Interviewer: The starting design is a nanobody against the probable chemoreceptor glutamine deamidase CheD from Spongiibacter.

Target: MNTGRSPTSGVYRQPRREPCDEYPNIHRHWDSSHGVFAARVLPGQYYVTDRPDEMISTLLGSCIAACIRDPAVRVGGLNHFMLPDGEGDLDGLASRYGVHAMEHLINDILKRGGRRDRLEIKLFGGGRILSGLSDVGEKNIRFVREFIRVEGYGITAEDLGGEFSRKIHYFPATGRVLVKRLPASRANEVVQEEVCYERSIRKTAVSDDIELFD

Nanobody: QVQLVESGGGSVQAGGSLRLSCAASGYTSSIVTMGWFRQAPGKEREGVAALRTRSGNTYYADSVKGRFTVSLDNAKNTVYLQMNSLKPEDTALYYCAASDWEDSDTEPLFYFDYWGQGTQVTVSA

This is the structural model for those sequences.
Amino acid sequence: MNTGRSPTSGVYRQPRREPCDEYPNIHRHWDSSHGVFAARVLPGQYYVTDRPDEMISTLLGSCIAACIRDPAVRVGGLNHFMLPDGEGDLDGLASRYGVHAMEHLINDILKRGGRRDRLEIKLFGGGRILSGLSDVGEKNIRFVREFIRVEGYGITAEDLGGEFSRKIHYFPATGRVLVKRLPASRANEVVQEEVCYERSIRKTAVSDDIELFD
Amino acid sequence: QVQLVESGGGSVQAGGSLRLSCAASGYTSSIVTMGWFRQAPGKEREGVAALRTRSGNTYYADSVKGRFTVSLDNAKNTVYLQMNSLKPEDTALYYCAASDWEDSDTEPLFYFDYWGQGTQVTVSA
Repeated sequence: MNTGRSPTSGVYRQPRREPCDEYPNIHRHWDSSHGVFAARVLPGQYYVTDRPDEMISTLLGSCIAACIRDPAVRVGGLNHFMLPDGEGDLDGLASRYGVHAMEHLINDILKRGGRRDRLEIKLFGGGRILSGLSDVGEKNIRFVREFIRVEGYGITAEDLGGEFSRKIHYFPATGRVLVKRLPASRANEVVQEEVCYERSIRKTAVSDDIELFD
Repeated sequence: QVQLVESGGGSVQAGGSLRLSCAASGYTSSIVTMGWFRQAPGKEREGVAALRTRSGNTYYADSVKGRFTVSLDNAKNTVYLQMNSLKPEDTALYYCAASDWEDSDTEPLFYFDYWGQGTQVTVSA
């Protein structure tokens, strides 16, 4: 059986970036530090893979990354989401947005042969990077914990909360997650990206376009 | 951006002790795991001991449990390996390693980006 690892001494040149037909907005590149291809997931995106030579990377402030796989068939993925801010009727819309983000990731895993009763789930993010001004991270954590509980899933590992942002590398083939806490100097970039993301989902969620959720 | 320098290697008779030191410099505040590896001639490099810097949790290979102790001096950014009851099979080049990545697994599987040059330990019968 050919594992495809030998002869991978091609460290002298960067491998070509492969296109991704099912996820056209996902940027993929060779990561020489980890010896695998890396798919970069931005806020509001998700990505599922069955490739053994691939990891999924994302940056998290107050957003959640759910890292989900079926270890029996080695299919897994990662989403990156947050709830839009809202009160009253908008709280119901925010919950539907969060359910949508989780179900799309899970359904793509199921389409590739995964089974709900085998899912391994690891959760990351939900930081309070705008200290004193926002409980967005805590709302995101509360939502995802409740989703997992209500749906009858289990949490295999987690790194949630705190007052720092994170960089995540998720290896769906093994279930391994590497987490790096980022220095405070990176906080402004992560915050700006999250603010832009929140505004876009809030604007879309309150429009007359109900196809946002399907 | 992290440099690791080992010291404290040398020769000792079986049953003796040595203490290895590894001084870290550069961006040391981001380091979350430090550990020791060894490589004997003709063998693959193997993990010996590791320490998570924030929790203080320690991990040991079965072959050294009870004989070796890993510890950290945060003020000096220095990790130590106290090696007691040394055996000839402990003879190897010992490497310090560090990572600024935490691993989600409960097994002591550490990803290490930074490596020292190694310090020789020789244990005579």

How does it sit?

Designer: Every structure and outcome here is computed, not measured. Numbering runs sequentially along each chain, without an antibody scheme. The binder's CDR3 loop lies along a target strand, with E102 and S104 forming backbone hydrogen bonds to the target's V179 and V177. Binder residues D100, D103 and D105 form salt bridges with the target's K180, R176 and K122, while the binder's W101 and Y111 both rest against target L178.

Interviewer: What does E102L do in CDR3?

Designer: This mutant is predicted to bind worse. E102 sits near the target's like-charged D159, but leucine leaves the binder without a reliable placement. It could in principle keep the backbone bond, so the contacts don't explain the loss.

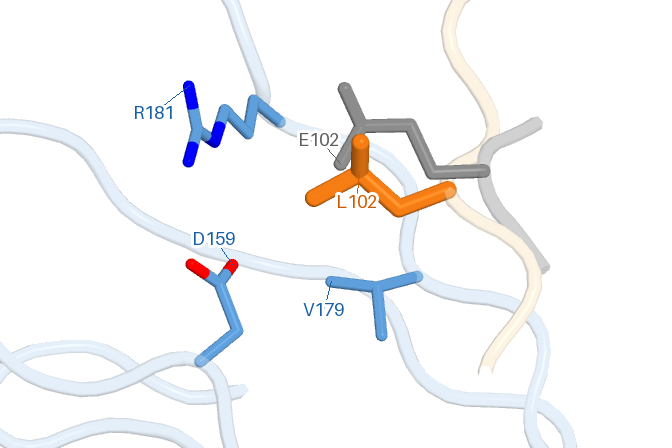
E102L is shown near target D159, V179 and R181, with the old side chain gray, the new one orange and target residues blue. Here and below, any dashes link polar atoms that lie close in one sampled model; the description keeps to bonds found in a majority of the models.

Interviewer: And L109Q, further along the loop?

Designer: It is predicted to be neutral. Leucine only grazes the target's R176, and glutamine hydrogen-bonds to it, perhaps just repaying the cost of shedding water. The starting sequence remains the working design.

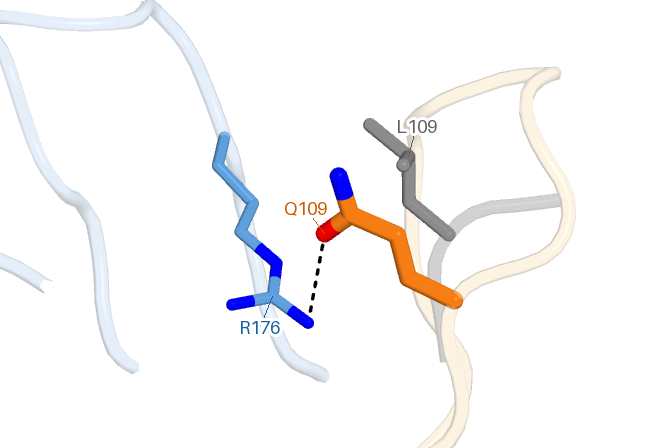
L109Q is shown beside target R176.

Interviewer: What about W101Y + S104R?

Designer: The pair is computed to be unfavorable. Tryptophan lies against the target's K167, H169, L178, V179 and K180; the smaller tyrosine gains a hydrogen bond to H169 but loses K167. Arginine keeps serine's backbone bond while trading target F124 for D159 and V179. Either swap could be responsible.

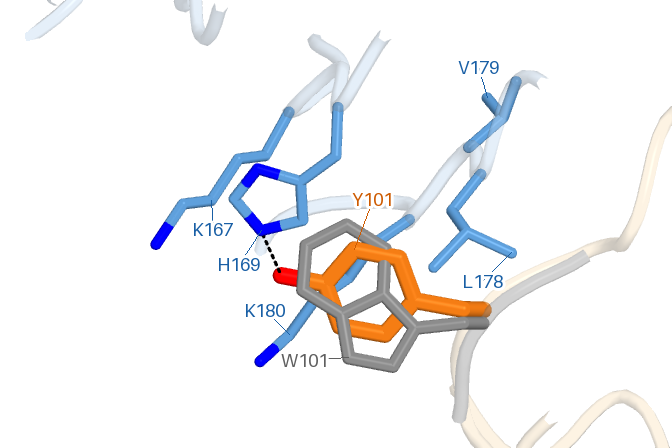
W101Y is shown among target K167, H169, L178, V179 and K180.

Interviewer: How does D103Q fare?

Designer: It is predicted to bind about as well, and isn't kept. The uncharged amide loses the salt bridge to target R176 but stays against L178 as the pose shifts. That bridge seems dispensable in this setting.

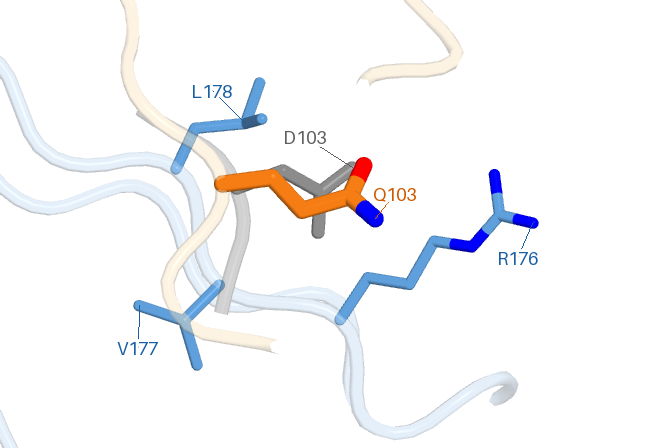
D103Q appears with target R176, V177 and L178.

Interviewer: And W101E?

Designer: That is predicted to be strongly deleterious. The tryptophan's broad contact gives way to no dependable pose at all. Despite the target's nearby lysines, this patch probably needs a large nonpolar surface more than an opposite charge.

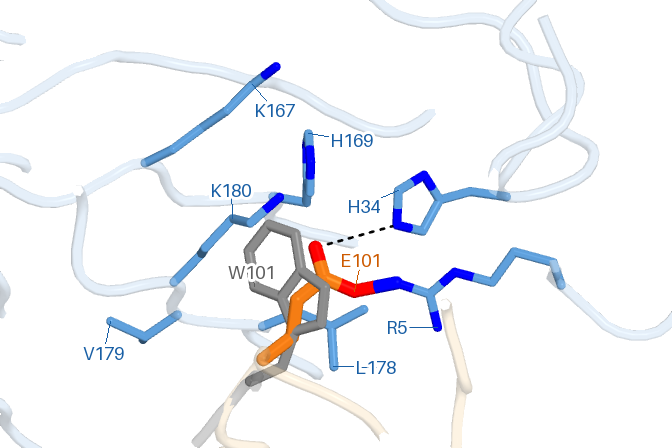
W101E appears with target residues including K167, H169, L178 and K180.

Interviewer: What happens with Y111T?

Designer: Predicted binding hardly changes, so the working design stands. Tyrosine hydrogen-bonds to the target's H34 and the backbone of S33, and leans on H34, R176 and L178. Threonine holds no lasting contact. The binder's E102 also leaves the vicinity of target D159, which might offset the loss.

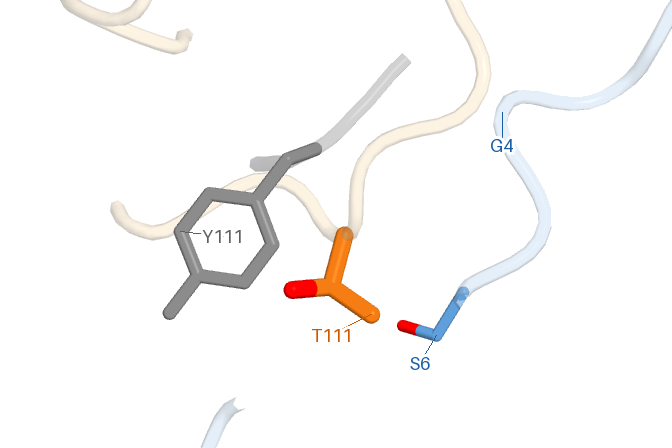
Y111T is shown near target G4 and S6, with the old binder overlaid on the new pose.

Interviewer: And next door, F110Y?

Designer: This mutant is predicted to bind better and becomes the working design. Phenylalanine merely brushes target R176, whereas tyrosine settles against it, a pairing that generally suits aromatic rings and arginine. The pose shifts too: binder W115 meets target G4, E102 moves away from target D159, and Y111 loses its hydrogen bond to target H34. The gain may reflect that whole rearrangement.

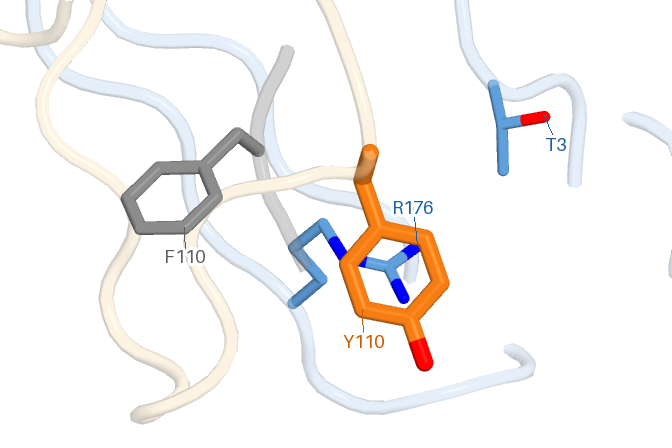
F110Y is shown near target T3 and R176, with the old binder overlaid on the new pose.

Interviewer: On that background, what of W101E + D103L?

Designer: It is computed to be highly unfavorable, with no trustworthy pose. The swaps remove both the tryptophan ring and the acid that bridges to target R176. W101E alone is damaging in the starting design, so leucine's share is unknown.

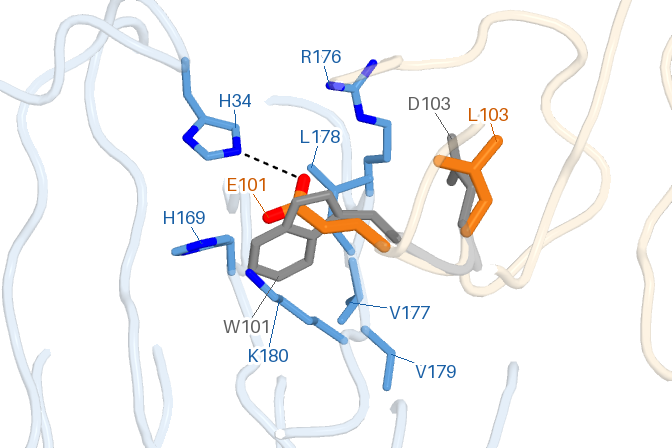
W101E + D103L appears with target residues including H169, R176, L178 and K180.

Interviewer: What about W101V?

Designer: It is predicted to bind far worse, again without a credible placement. Valine is nonpolar but presumably too small to span the target surface from K167 to K180. Hydrophobicity alone appears insufficient.

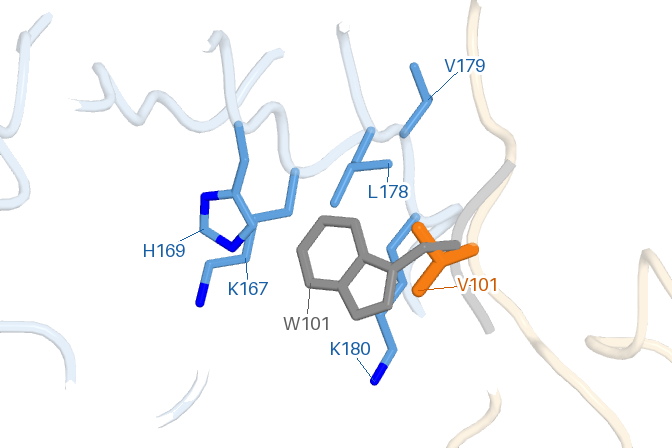
W101V is shown among target K167, H169, L178, V179 and K180.

Interviewer: And D100E + E107D, both in CDR3?

Designer: Together they are predicted to be beneficial, and both join the working design. The longer acid at 100 keeps its contact and salt bridge with target K180. Position 107 goes from no stable contact to a glancing one with target R176, while binder W115 leaves target G4. The acids may fit this basic surface better, but neither can be credited separately.

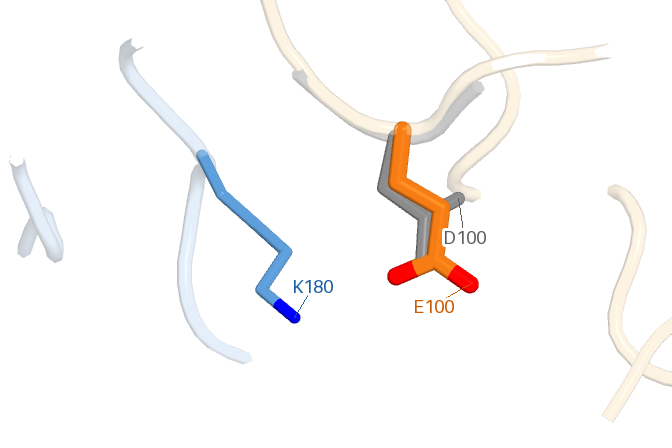
D100E is shown beside target K180.

Interviewer: How does Y111L do?

Designer: It is predicted to be severely deleterious. Tyrosine rests against the target's H34 and L178; leucine holds neither, and the pose moves. Threonine loses those contacts without penalty in the starting design, so the ring may matter more in this background, or leucine may fit the loop poorly.

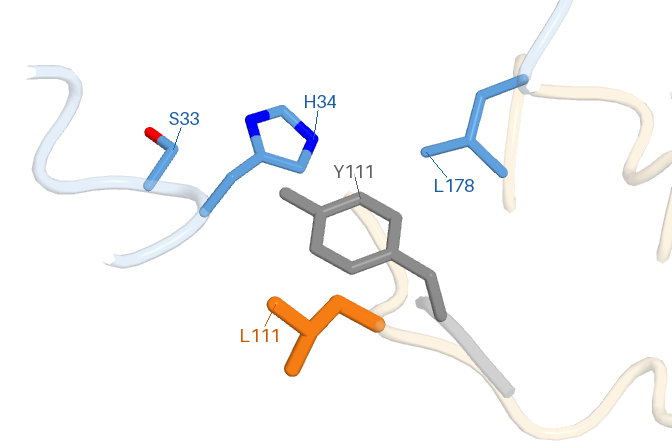
Y111L appears with target S33, H34 and L178.

Interviewer: What about S99T, at the start of CDR3?

Designer: The swap is computed to be favorable and is carried forward. Neither residue keeps hold of the target, though the pose shifts and binder D103 comes off target L178. The contacts don't explain the gain; threonine's branched side chain might help shape the loop.

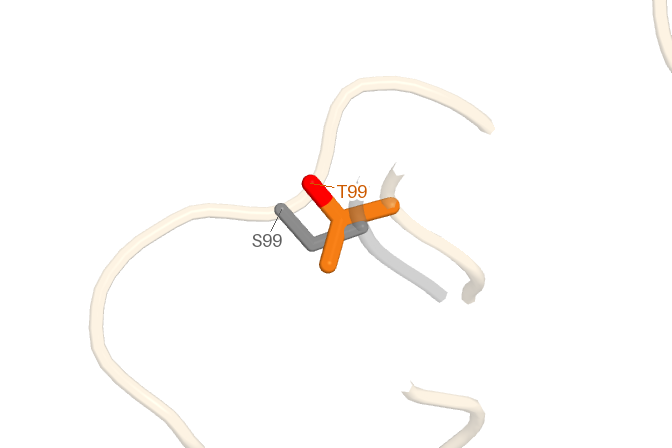
S99T is shown with no target residue close enough to draw.

Interviewer: And L109N?

Designer: This mutant is predicted to bind worse. Leucine has no persistent target contact here, while asparagine skims target N2, and binder D103 returns to target L178. Since polar glutamine is tolerated in the starting design, the cause is unclear.

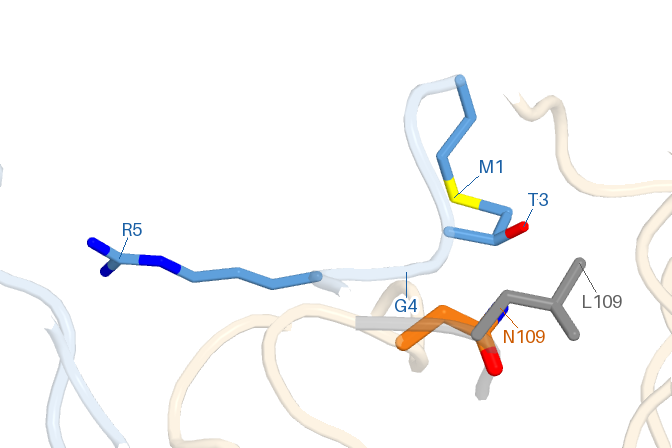
L109N appears near target M1, T3, G4 and R5.

Interviewer: What does D105T do?

Designer: It is predicted to be deleterious. In the working design, aspartate bridges to both K122 and R176 on the target. Threonine still touches R176 but cannot pair with either charge, which probably accounts for the loss, even as binder D103 regains target L178.

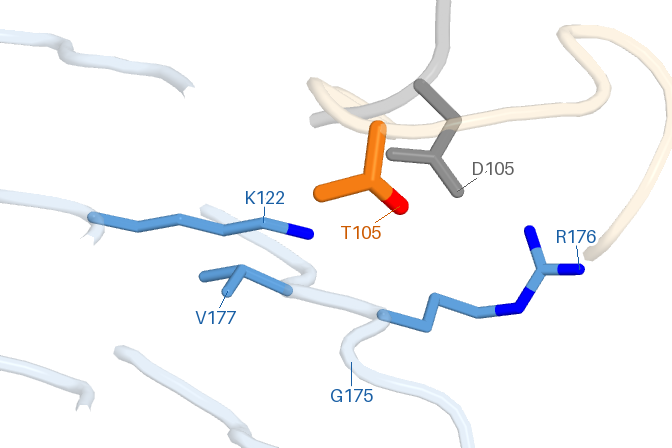
D105T is shown with target K122, G175, R176 and V177.

Interviewer: Over in CDR2, what about R54Q?

Designer: The predicted effect is neutral, so arginine stays. It lies against the target's R181, positive beside positive, and glutamine gives up that contact. Reduced repulsion and lost packing may cancel.

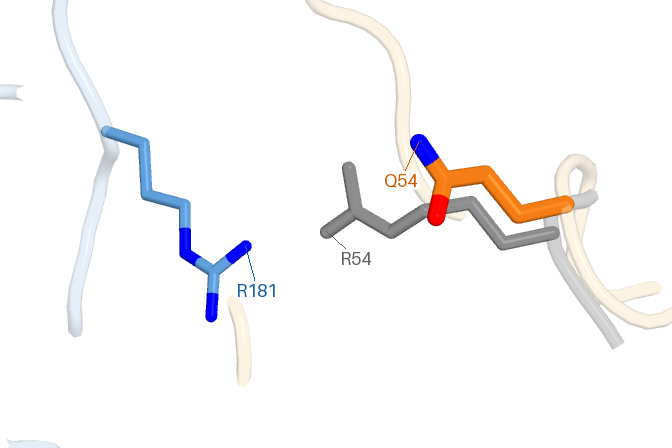
R54Q is shown beside target R181.

Interviewer: And Y27R in CDR1?

Designer: It is computed to make little difference and isn't adopted. Neither side chain steadily engages the target, consistent with a position outside the interface.

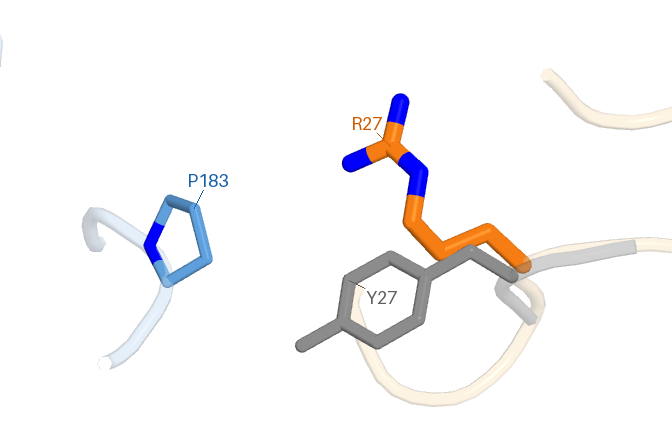
Y27R appears near target P183.

Interviewer: How about D103E + D107Y?

Designer: The pair is predicted to bind far worse. Glutamate keeps the bridge to target R176 and adds contact with L178, while tyrosine loses aspartate's light touch on R176. As the pose shifts, binder Y111 gains target S33, but D105 loses its packing and bridge with R176, and Y110 leaves L178. Those indirect losses may be the cost, though neither swap is isolated.

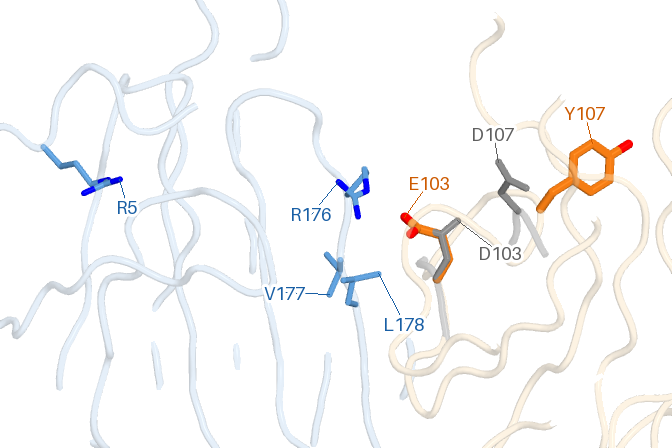
D103E + D107Y is shown with target R5, R176, V177 and L178.

Interviewer: Which design comes out best overall?

Designer: The one carrying S99T + D100E + E107D + F110Y. It is predicted to bind far better than the start, with a confidently modelled interface.

Its sequence is: QVQLVESGGGSVQAGGSLRLSCAASGYTSSIVTMGWFRQAPGKEREGVAALRTRSGNTYYADSVKGRFTVSLDNAKNTVYLQMNSLKPEDTALYYCAATEWEDSDTDPLYYFDYWGQGTQVTVSA

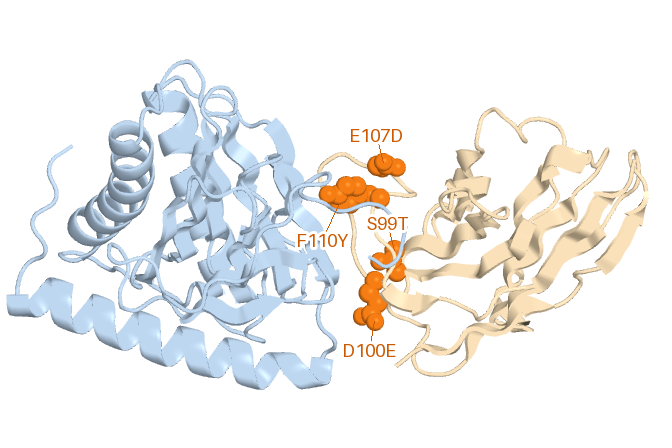
The final complex shows the target in pale blue and the binder in pale orange, with side chains that differ from the start as orange spheres.

Interviewer: So what does this target want from a binder?

Designer: The predictions favor an acidic CDR3 whose backbone, at E102 and S104, pairs with the target's V179 and V177. They favor a broad tryptophan at binder position 101 and an acid at 105 between target K122 and R176. Tyrosines suit 110, against target R176 and L178, and 111, against target H34 and L178, although the need for the latter may depend on background. Threonine at 99 and the combination of E100 and D107 also help, so small changes in shape deserve attention.

They argue against a small or acidic residue at 101, leucine at 102 or 111, asparagine at 109, threonine at 105, and the pairs W101Y + S104R and D103E + D107Y. An added hydrogen bond or a removed repulsion does not by itself ensure better predicted binding; the fit of the whole loop appears to count for more.